Interface requirements for an antibody against a heavy-metal-associated domain

The target is a heavy-metal-associated domain-containing protein from Mycetocola.

Target sequence: MGLKTTLLTITGMHNSFCVNKILREFEALDGVTAEVDLASGRARVLASEDTDQGALVTAVSNAGYSAAVVAI

Starting antibody Fv, numbered sequentially along each chain: VH: EVQLVESGGGLVQPGGSLRLSCAASGFYISLKYMNWVRQAPGKGLEWVGQILNIMKDGTTHYAESVKGRFTISRDDSKNSLYLQMNSLKTEDTAVYYCARSFNEDSPMKYWGQGTTVTVSS VL: DIVMTQTPLSLSVTPGQPASISCKSSQSLLASNGLTQLNWVLQKPGQSPQRLIYEVSVRSSGVPDRFSGSGSGTDFTLKISRVEAEDVGVYYCMQSLSPPTFGQGTKLEIK

Predicted complex (target, then binder):
Amino acid sequence: MGLKTTLLTITGMHNSFCVNKILREFEALDGVTAEVDLASGRARVLASEDTDQGALVTAVSNAGYSAAVVAI
Amino acid sequence: EVQLVESGGGLVQPGGSLRLSCAASGFYISLKYMNWVRQAPGKGLEWVGQILNIMKDGTTHYAESVKGRFTISRDDSKNSLYLQMNSLKTEDTAVYYCARSFNEDSPMKYWGQGTTVTVSS
Amino acid sequence: DIVMTQTPLSLSVTPGQPASISCKSSQSLLASNGLTQLNWVLQKPGQSPQRLIYEVSVRSSGVPDRFSGSGSGTDFTLKISRVEAEDVGVYYCMQSLSPPTFGQGTKLEIK
């Protein structure tokens, strides 16, 4: 099974509680794991290669923040 | 539809060995932190150890009570988690659960149904 | 290891009445990310454990709002506002710092 790394830029994070809200939304996605860095405003997401990148952006949006894919 | 199914439990004599398996479905085991937790008869829960996800290179951690005797591994191609138990003691008698957590500070969210290990003469 | 101490160890409650379980940790459960890693796990009779509450007060999906968690530092409480028959089981507090440890459990029964 192939895995793919997606890098996201996230705007609107101010503290660890923001990070935790985003991580909770990623936790709901069984096919992903993620690390979120508050200082850089970035998330590194590892997922199966059939995972829709839009679902990753939507997860951040559901937490109340905006995300964009940075690297392909 | 996340499911965890433990197997491999049984009766073993003190000093013996046993290998437990946990088959995962509905997710890729390599993406999550996987844990073993046990419950001795009539007792509470005791964490046994964990294997971290592929981003953490599958690093393992163990409770002091099992360190050096138990080994956690996983086989990503079979989507399965293993607990190799060596030098078993009567104190290791318990129901063993595998459980999934999201990251190193998260509690176990999904639990299997357990498999019973009895260490007795 | 962080020692988790629960009181009471057994609780018998009339249906519809509240219940309260205390959990004390031997040290602060505040993680470096600013979140307190205190969780509650329920094991119903004959069933596997299930996550009930995490991060002190956040209910897991599907957990009724009659369950609430509170506390800070080393003192934490689980409350059930109106106990129902389906709530019987053993409640464990659990800290998820390294290494994870559980309280002794509190057996909830209906009288």

All structures and binding effects described here are computed rather than measured.

The first design changes heavy-chain Y to P at position 28 and K to L at position 32, both in CDR-H1. Y28 rests against target M1 and S48, while K32 touches D30 and hydrogen-bonds to the backbone of L29 and V32. The prediction for the pair is that binding is up. P28 lies against target L3, L32 only grazes V32, and heavy-chain Y110 gains a hydrogen bond to D30. Proline may stiffen the loop, but neither edit can be credited alone. This becomes the working design.

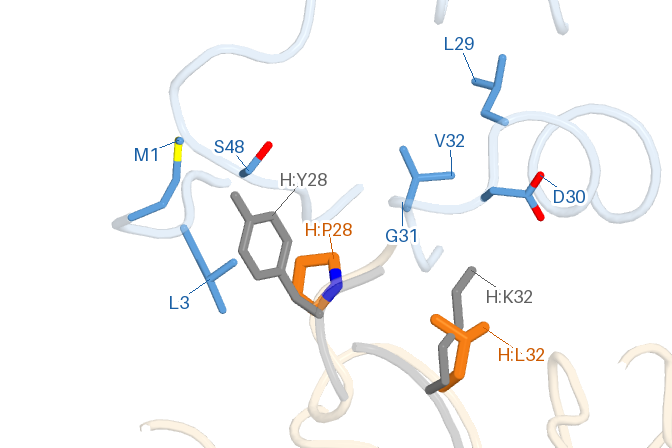
Heavy-chain Y to P at position 28 and K to L at position 32, old side chains gray and new orange, with target M1, L3, V32 and S48 in blue. Only one of the repeated predictions is pictured each time, with dashes for its possible hydrogen bonds; the text counts only contacts that most of the models share.

The next edit is heavy-chain D to S at position 105 in CDR-H3, where D105 makes a backbone hydrogen bond to target R24. Carrying it, the modelled complex appears more stable than that of the working design. S105 only brushes target N20 and R24, while neighbouring S106 moves its hydrogen bond from R24 to E27. Removing a negative charge near target E27 may let the loop settle. The edit is kept.

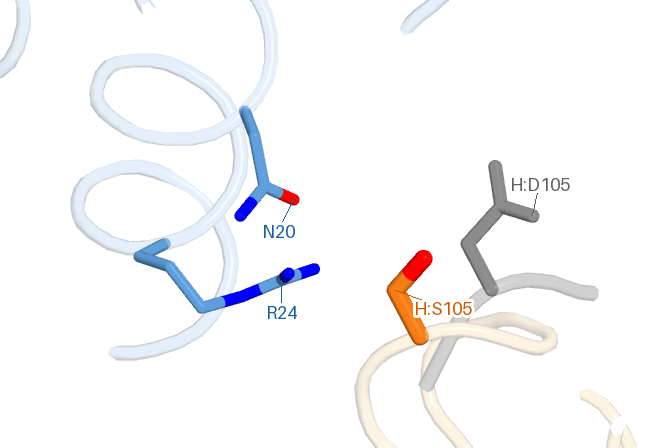
Heavy-chain D to S at position 105, beside target N20 and R24.

Heavy-chain F to Q at position 102 replaces a CDR-H3 ring seated against target L23, F26, E27 and T33. In silico, this should lower affinity sharply. The antibody shifts, and Q102 hydrogen-bonds to the backbone of target G31 and V32. Polar bonds probably cannot repay the loss of an aromatic ring against the target helix, and F102 stays.

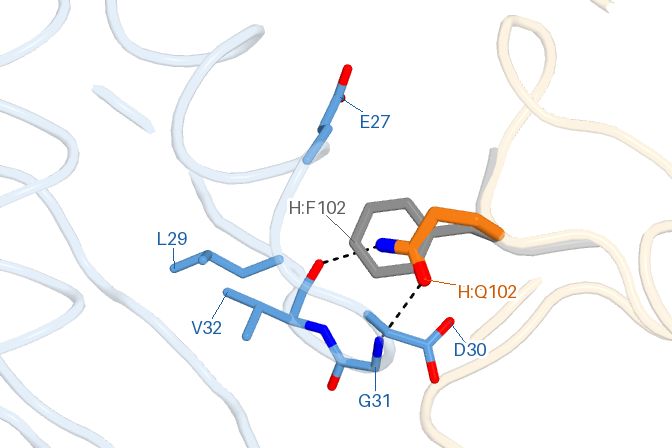
Heavy-chain F to Q at position 102 near target E27, G31 and V32, with the earlier antibody superposed on the new pose.

The fourth design combines heavy-chain F to M at position 27 in CDR-H1 with S to K at position 106 in CDR-H3. F27 skims target D30, and S106 hydrogen-bonds to E27. This variant is predicted to show far weaker binding than the working design. It cannot be placed reliably on the target, so no contacts explain the loss, and both edits are dropped.

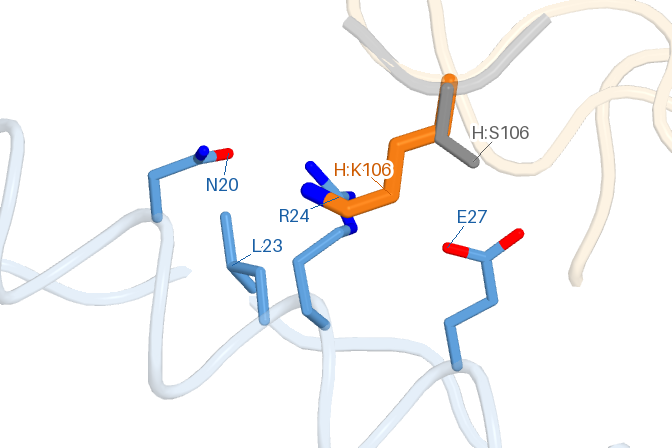
Heavy-chain S to K at position 106, superposed on the earlier pose, with target N20, L23, R24 and E27.

Heavy-chain S to L at position 106 comes next, with light-chain S to T at position 96 in CDR-L3. S106 bonds to target E27, whereas S96 has no lasting contact. Here the computed call is that binding is up. L106 lies along target L23, R24 and E27, and heavy-chain K56 gains a salt bridge to E35. T96 still has no regular partner, so leucine covering the nonpolar parts of the helix is the likelier cause, although it is not tested alone. Both edits join the working design.

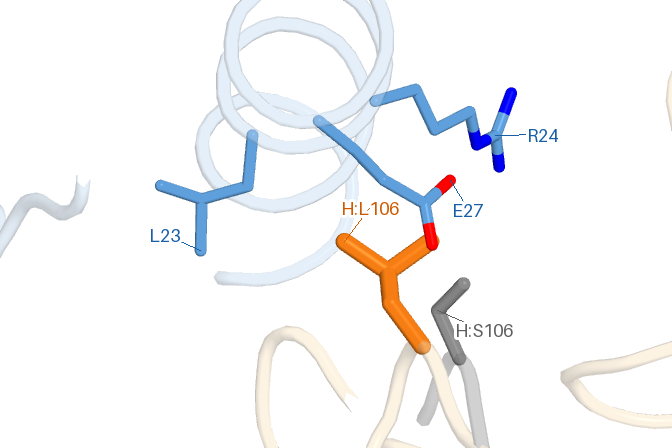
Heavy-chain S to L at position 106, with target L23, R24 and E27.

The sixth design changes heavy-chain S to V at position 30 and L to K at position 32, where the old residues lightly touch target L3 and V32, respectively. With both, the predicted complex appears about as stable as before. V30 meets target M1 and K32 bonds to the backbone of D30 and V32, but heavy-chain Y110 loses its hold on D30. These changes may cancel, and neither edit is kept.

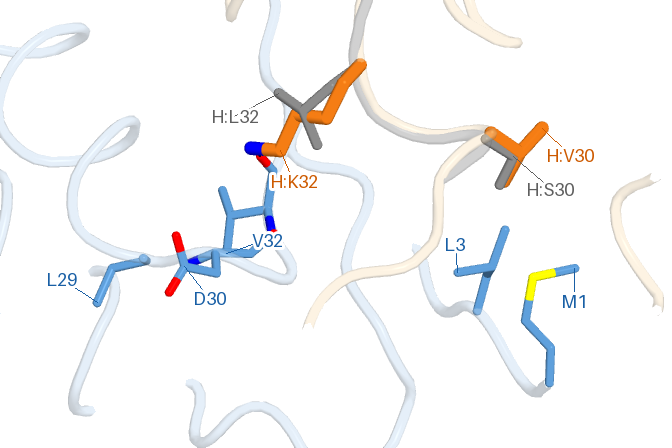
Heavy-chain S to V at position 30 and L to K at position 32, with target M1, L3, D30 and V32.

Heavy-chain S to T at position 105 adds a methyl group to a residue just reaching target N20. By computation, this should leave affinity essentially unaltered. T105 hydrogen-bonds to N20, which may merely replace a bond to water. The working design retains serine.

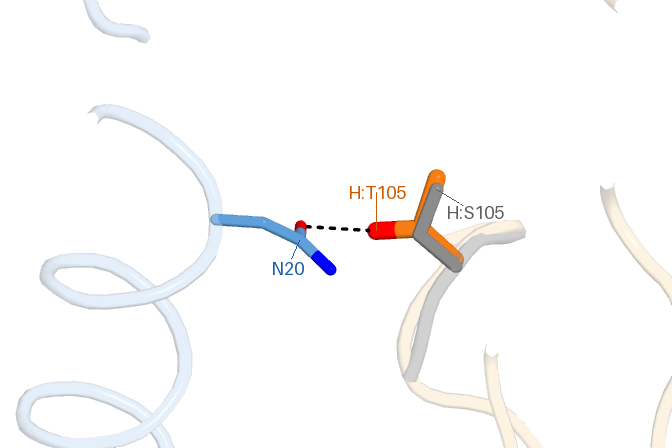
Heavy-chain S to T at position 105, beside target N20.

The eighth design pairs heavy-chain S to R at position 105 with light-chain L to Y at position 35 in CDR-L1. S105 grazes target N20, and L35 covers S16, F17 and N20. The variant is expected to bind more weakly than the working design. R105 only skims target V19 and L23, Y35 touches just S16, and light-chain N33 loses its backbone bond to S16. The larger side chains probably fit this part of the helix poorly, and both are set aside.

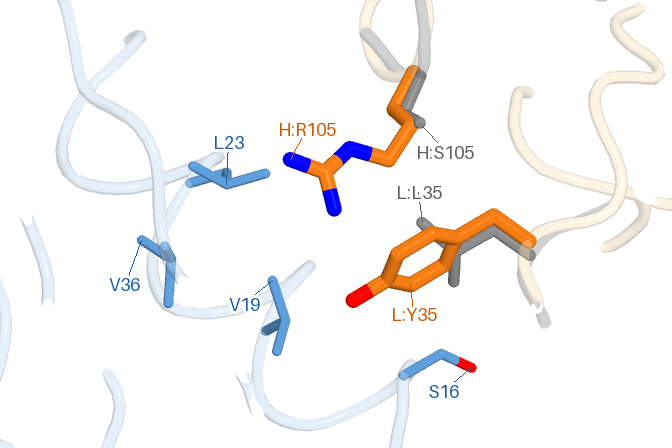
Heavy-chain S to R at position 105 and light-chain L to Y at position 35 near target S16, V19 and L23, with the earlier antibody superposed on the new pose.

Heavy-chain F to E at position 102 is then combined with N to I at position 103. F102 sits against target L23, F26, E27 and T33, while N103 brushes L23. The prediction is that binding is far down. No dependable arrangement of the complex emerges. Losing the ring and placing an acid near target E27 is a plausible cause, though I103 may contribute. Neither edit is retained.

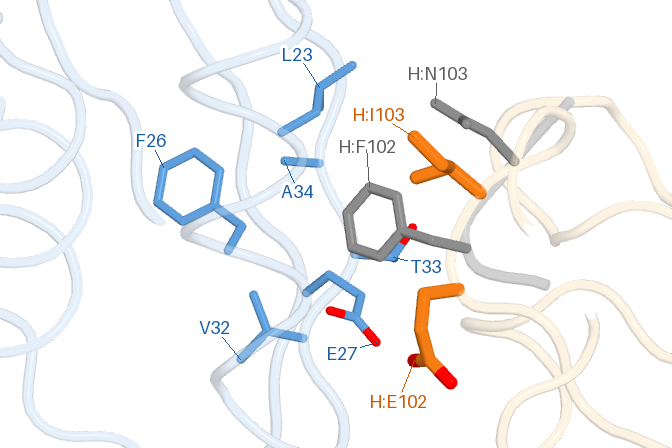
Heavy-chain F to E at position 102 and N to I at position 103, with target L23, F26, E27 and T33.

The tenth design changes heavy-chain L to W at position 31 in CDR-H1. L31 nestles among target L3, V32, T33, L46 and A47, with a backbone hydrogen bond to T33. Carrying tryptophan, the modelled complex appears much less stable. W31 keeps these contacts and adds target G31, while heavy-chain Y110 no longer rests on D30. The contacts do not explain so large a loss, although crowding is possible. Leucine stays.

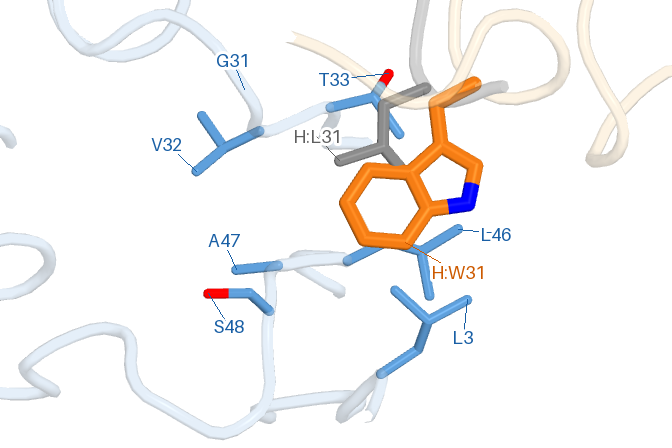
Heavy-chain L to W at position 31, among target L3, G31, V32, T33, L46 and A47.

Heavy-chain I to V at position 29 is next paired with L to K at position 32. I29 has no persistent target contact, and L32 grazes target V32. In silico, these edits should not appreciably alter affinity. V29 also lacks a steady partner, while K32 again bonds to the backbone of target D30 and V32 as heavy-chain Y110 releases D30. The exchange again seems even, and the working design is unchanged.

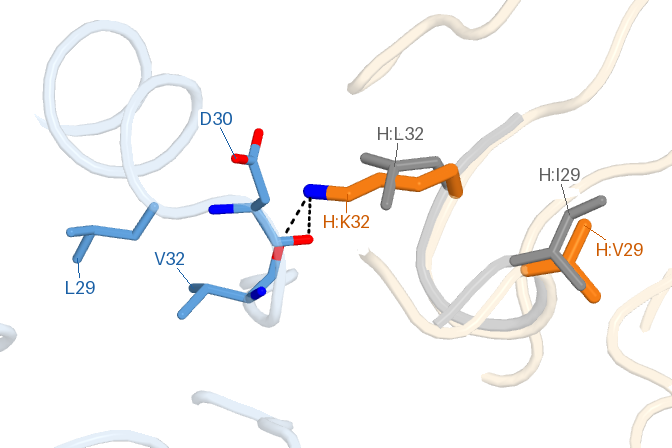
Heavy-chain I to V at position 29 and L to K at position 32, with target L29, D30 and V32.

The twelfth design changes heavy-chain N to S at position 53 in CDR-H2 and R to K at position 100 in CDR-H3. N53 hydrogen-bonds to target T33, and R100 forms a salt bridge with D30. Binding is predicted to be weaker than for the working design. K100 preserves the bridge and adds a bond to the D30 backbone, but S53 scarcely reaches T33. Serine may be too short, though its effect is not isolated. Both edits are dropped.

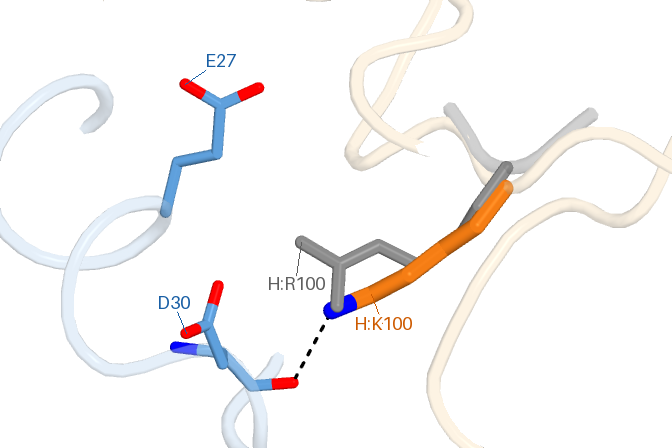
Heavy-chain R to K at position 100, with target E27 and D30.

Heavy-chain L to A at position 31 and L to R at position 106 replace the leucine on the target strands, around L3, T33 and L46, and the one on the helix, at L23, R24 and E27. The computed call is that binding is down steeply. R106 keeps the helix contacts, adding hydrogen bonds to target N20 and a salt bridge to E27. A31, however, touches only L3, and heavy-chain N53 and M55 lose target T33. Poorer packing on the strands may outweigh the new polar bonds. Both leucines stay.

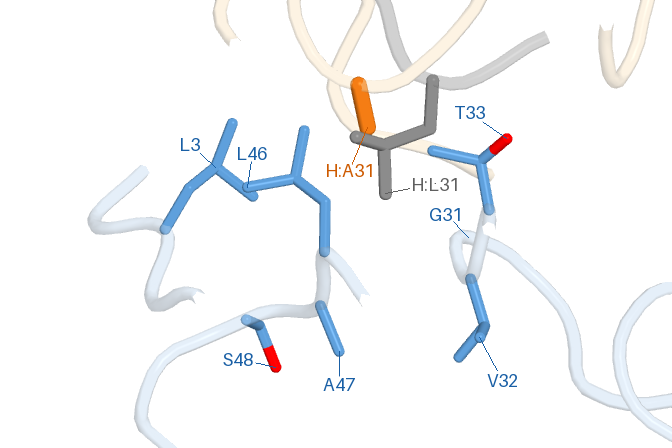
Heavy-chain L to A at position 31, with target L3, V32, T33 and L46.

The fourteenth design makes the single heavy-chain edit L to F at position 31, the residue lodged among target L3, V32, T33, L46 and A47. With it, the predicted complex appears less stable. F31 lies instead against target T33, A34, R44 and L46, and heavy-chain N53 and M55 again lose T33. The ring seems not to fit where leucine does, disturbing CDR-H2, and is not kept.

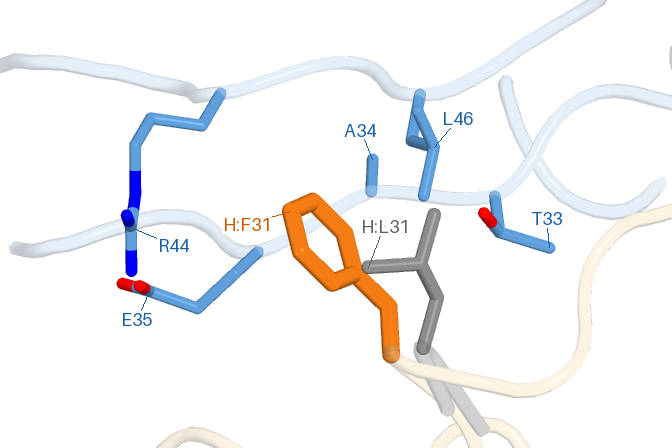
Heavy-chain L to F at position 31 near target T33, A34, R44 and L46, with the earlier antibody superposed on the new pose.

Heavy-chain L to N at position 31 and F to Y at position 102 add polar groups where the old residues cover the target strands and helix, both touching T33. In silico, the pair should lower affinity greatly. Y102 keeps the ring contacts and bonds to the backbone of target V32, but the antibody moves and N31 touches only E35. Asparagine probably suits the nonpolar patch poorly, although tyrosine may share responsibility. Neither edit is carried forward.

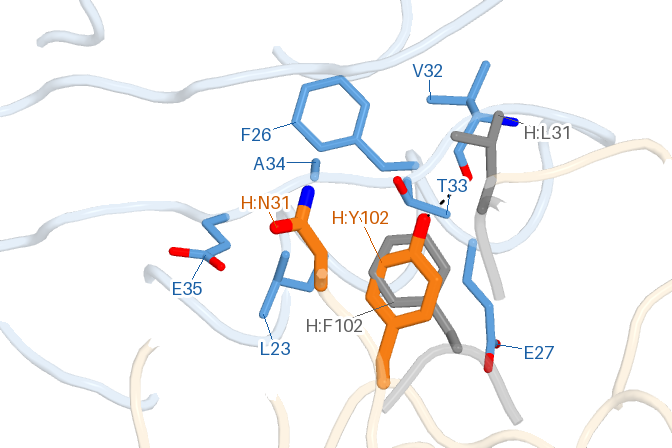
Heavy-chain L to N at position 31 and F to Y at position 102, with target F26, V32, T33 and E35.

Heavy-chain L to Y at position 106 enlarges the side chain lying along target L23, R24 and E27. This variant is predicted to show weaker binding than the working design. Y106 keeps those contacts and bonds to the backbone of target N20, but heavy-chain L31 loses its bond to T33, and K56 its bridge to E35. Extra bulk on the helix may loosen the hold on the strands, and leucine is retained.

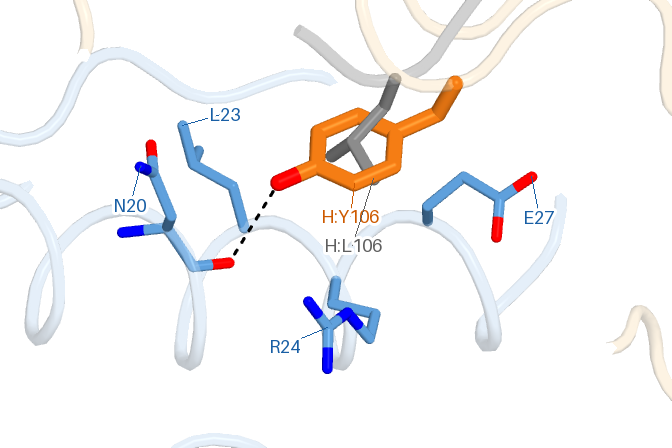
Heavy-chain L to Y at position 106, with target N20, L23, R24 and E27.

The best design overall is the fifth, which is predicted to bind far better than the start and has a confidently modelled interface. It carries heavy-chain P28, L32, S105 and L106, together with light-chain T96.

Final sequence: VH: EVQLVESGGGLVQPGGSLRLSCAASGFPISLLYMNWVRQAPGKGLEWVGQILNIMKDGTTHYAESVKGRFTISRDDSKNSLYLQMNSLKTEDTAVYYCARSFNESLPMKYWGQGTTVTVSS VL: DIVMTQTPLSLSVTPGQPASISCKSSQSLLASNGLTQLNWVLQKPGQSPQRLIYEVSVRSSGVPDRFSGSGSGTDFTLKISRVEAEDVGVYYCMQTLSPPTFGQGTKLEIK

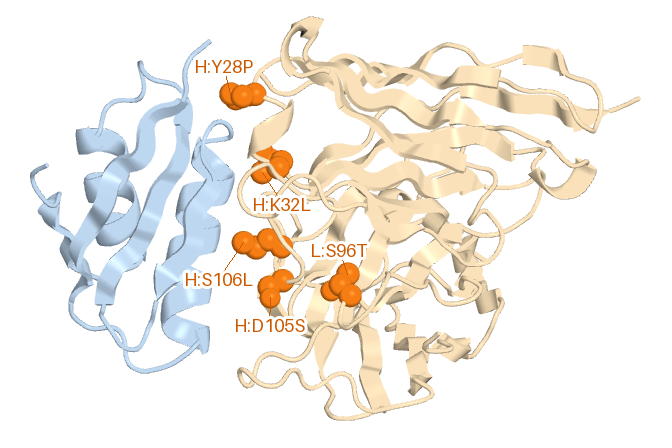
The whole final complex, target pale blue and antibody pale orange, with side chains that differ from the start as orange spheres.

The predictions favor closely fitted nonpolar side chains at the centre of this site. Heavy-chain L31 and M55 cover the target strands around T33 and L46, heavy-chain F102 and L106 cover the helix from L23 to E27, and light-chain L35 meets S16, F17 and N20. Polar partners surround them: heavy-chain N53, K56 and R100 pair with target T33, E35 and D30, and light-chain R51 and E55 with target E27 and R24. Heavy-chain position 105 does best when small and neutral, while position 32 appears to accept leucine or lysine.

The predictions disfavor aromatic residues at heavy-chain position 31, tyrosine at 106 and loss of the ring at 102. Paired edits also caution against small or polar residues at heavy-chain 31, positive charge at 105 or 106, a shorter residue at 53, and tyrosine at light-chain 35. Throughout, added hydrogen bonds do not appear to make up for disturbed nonpolar packing.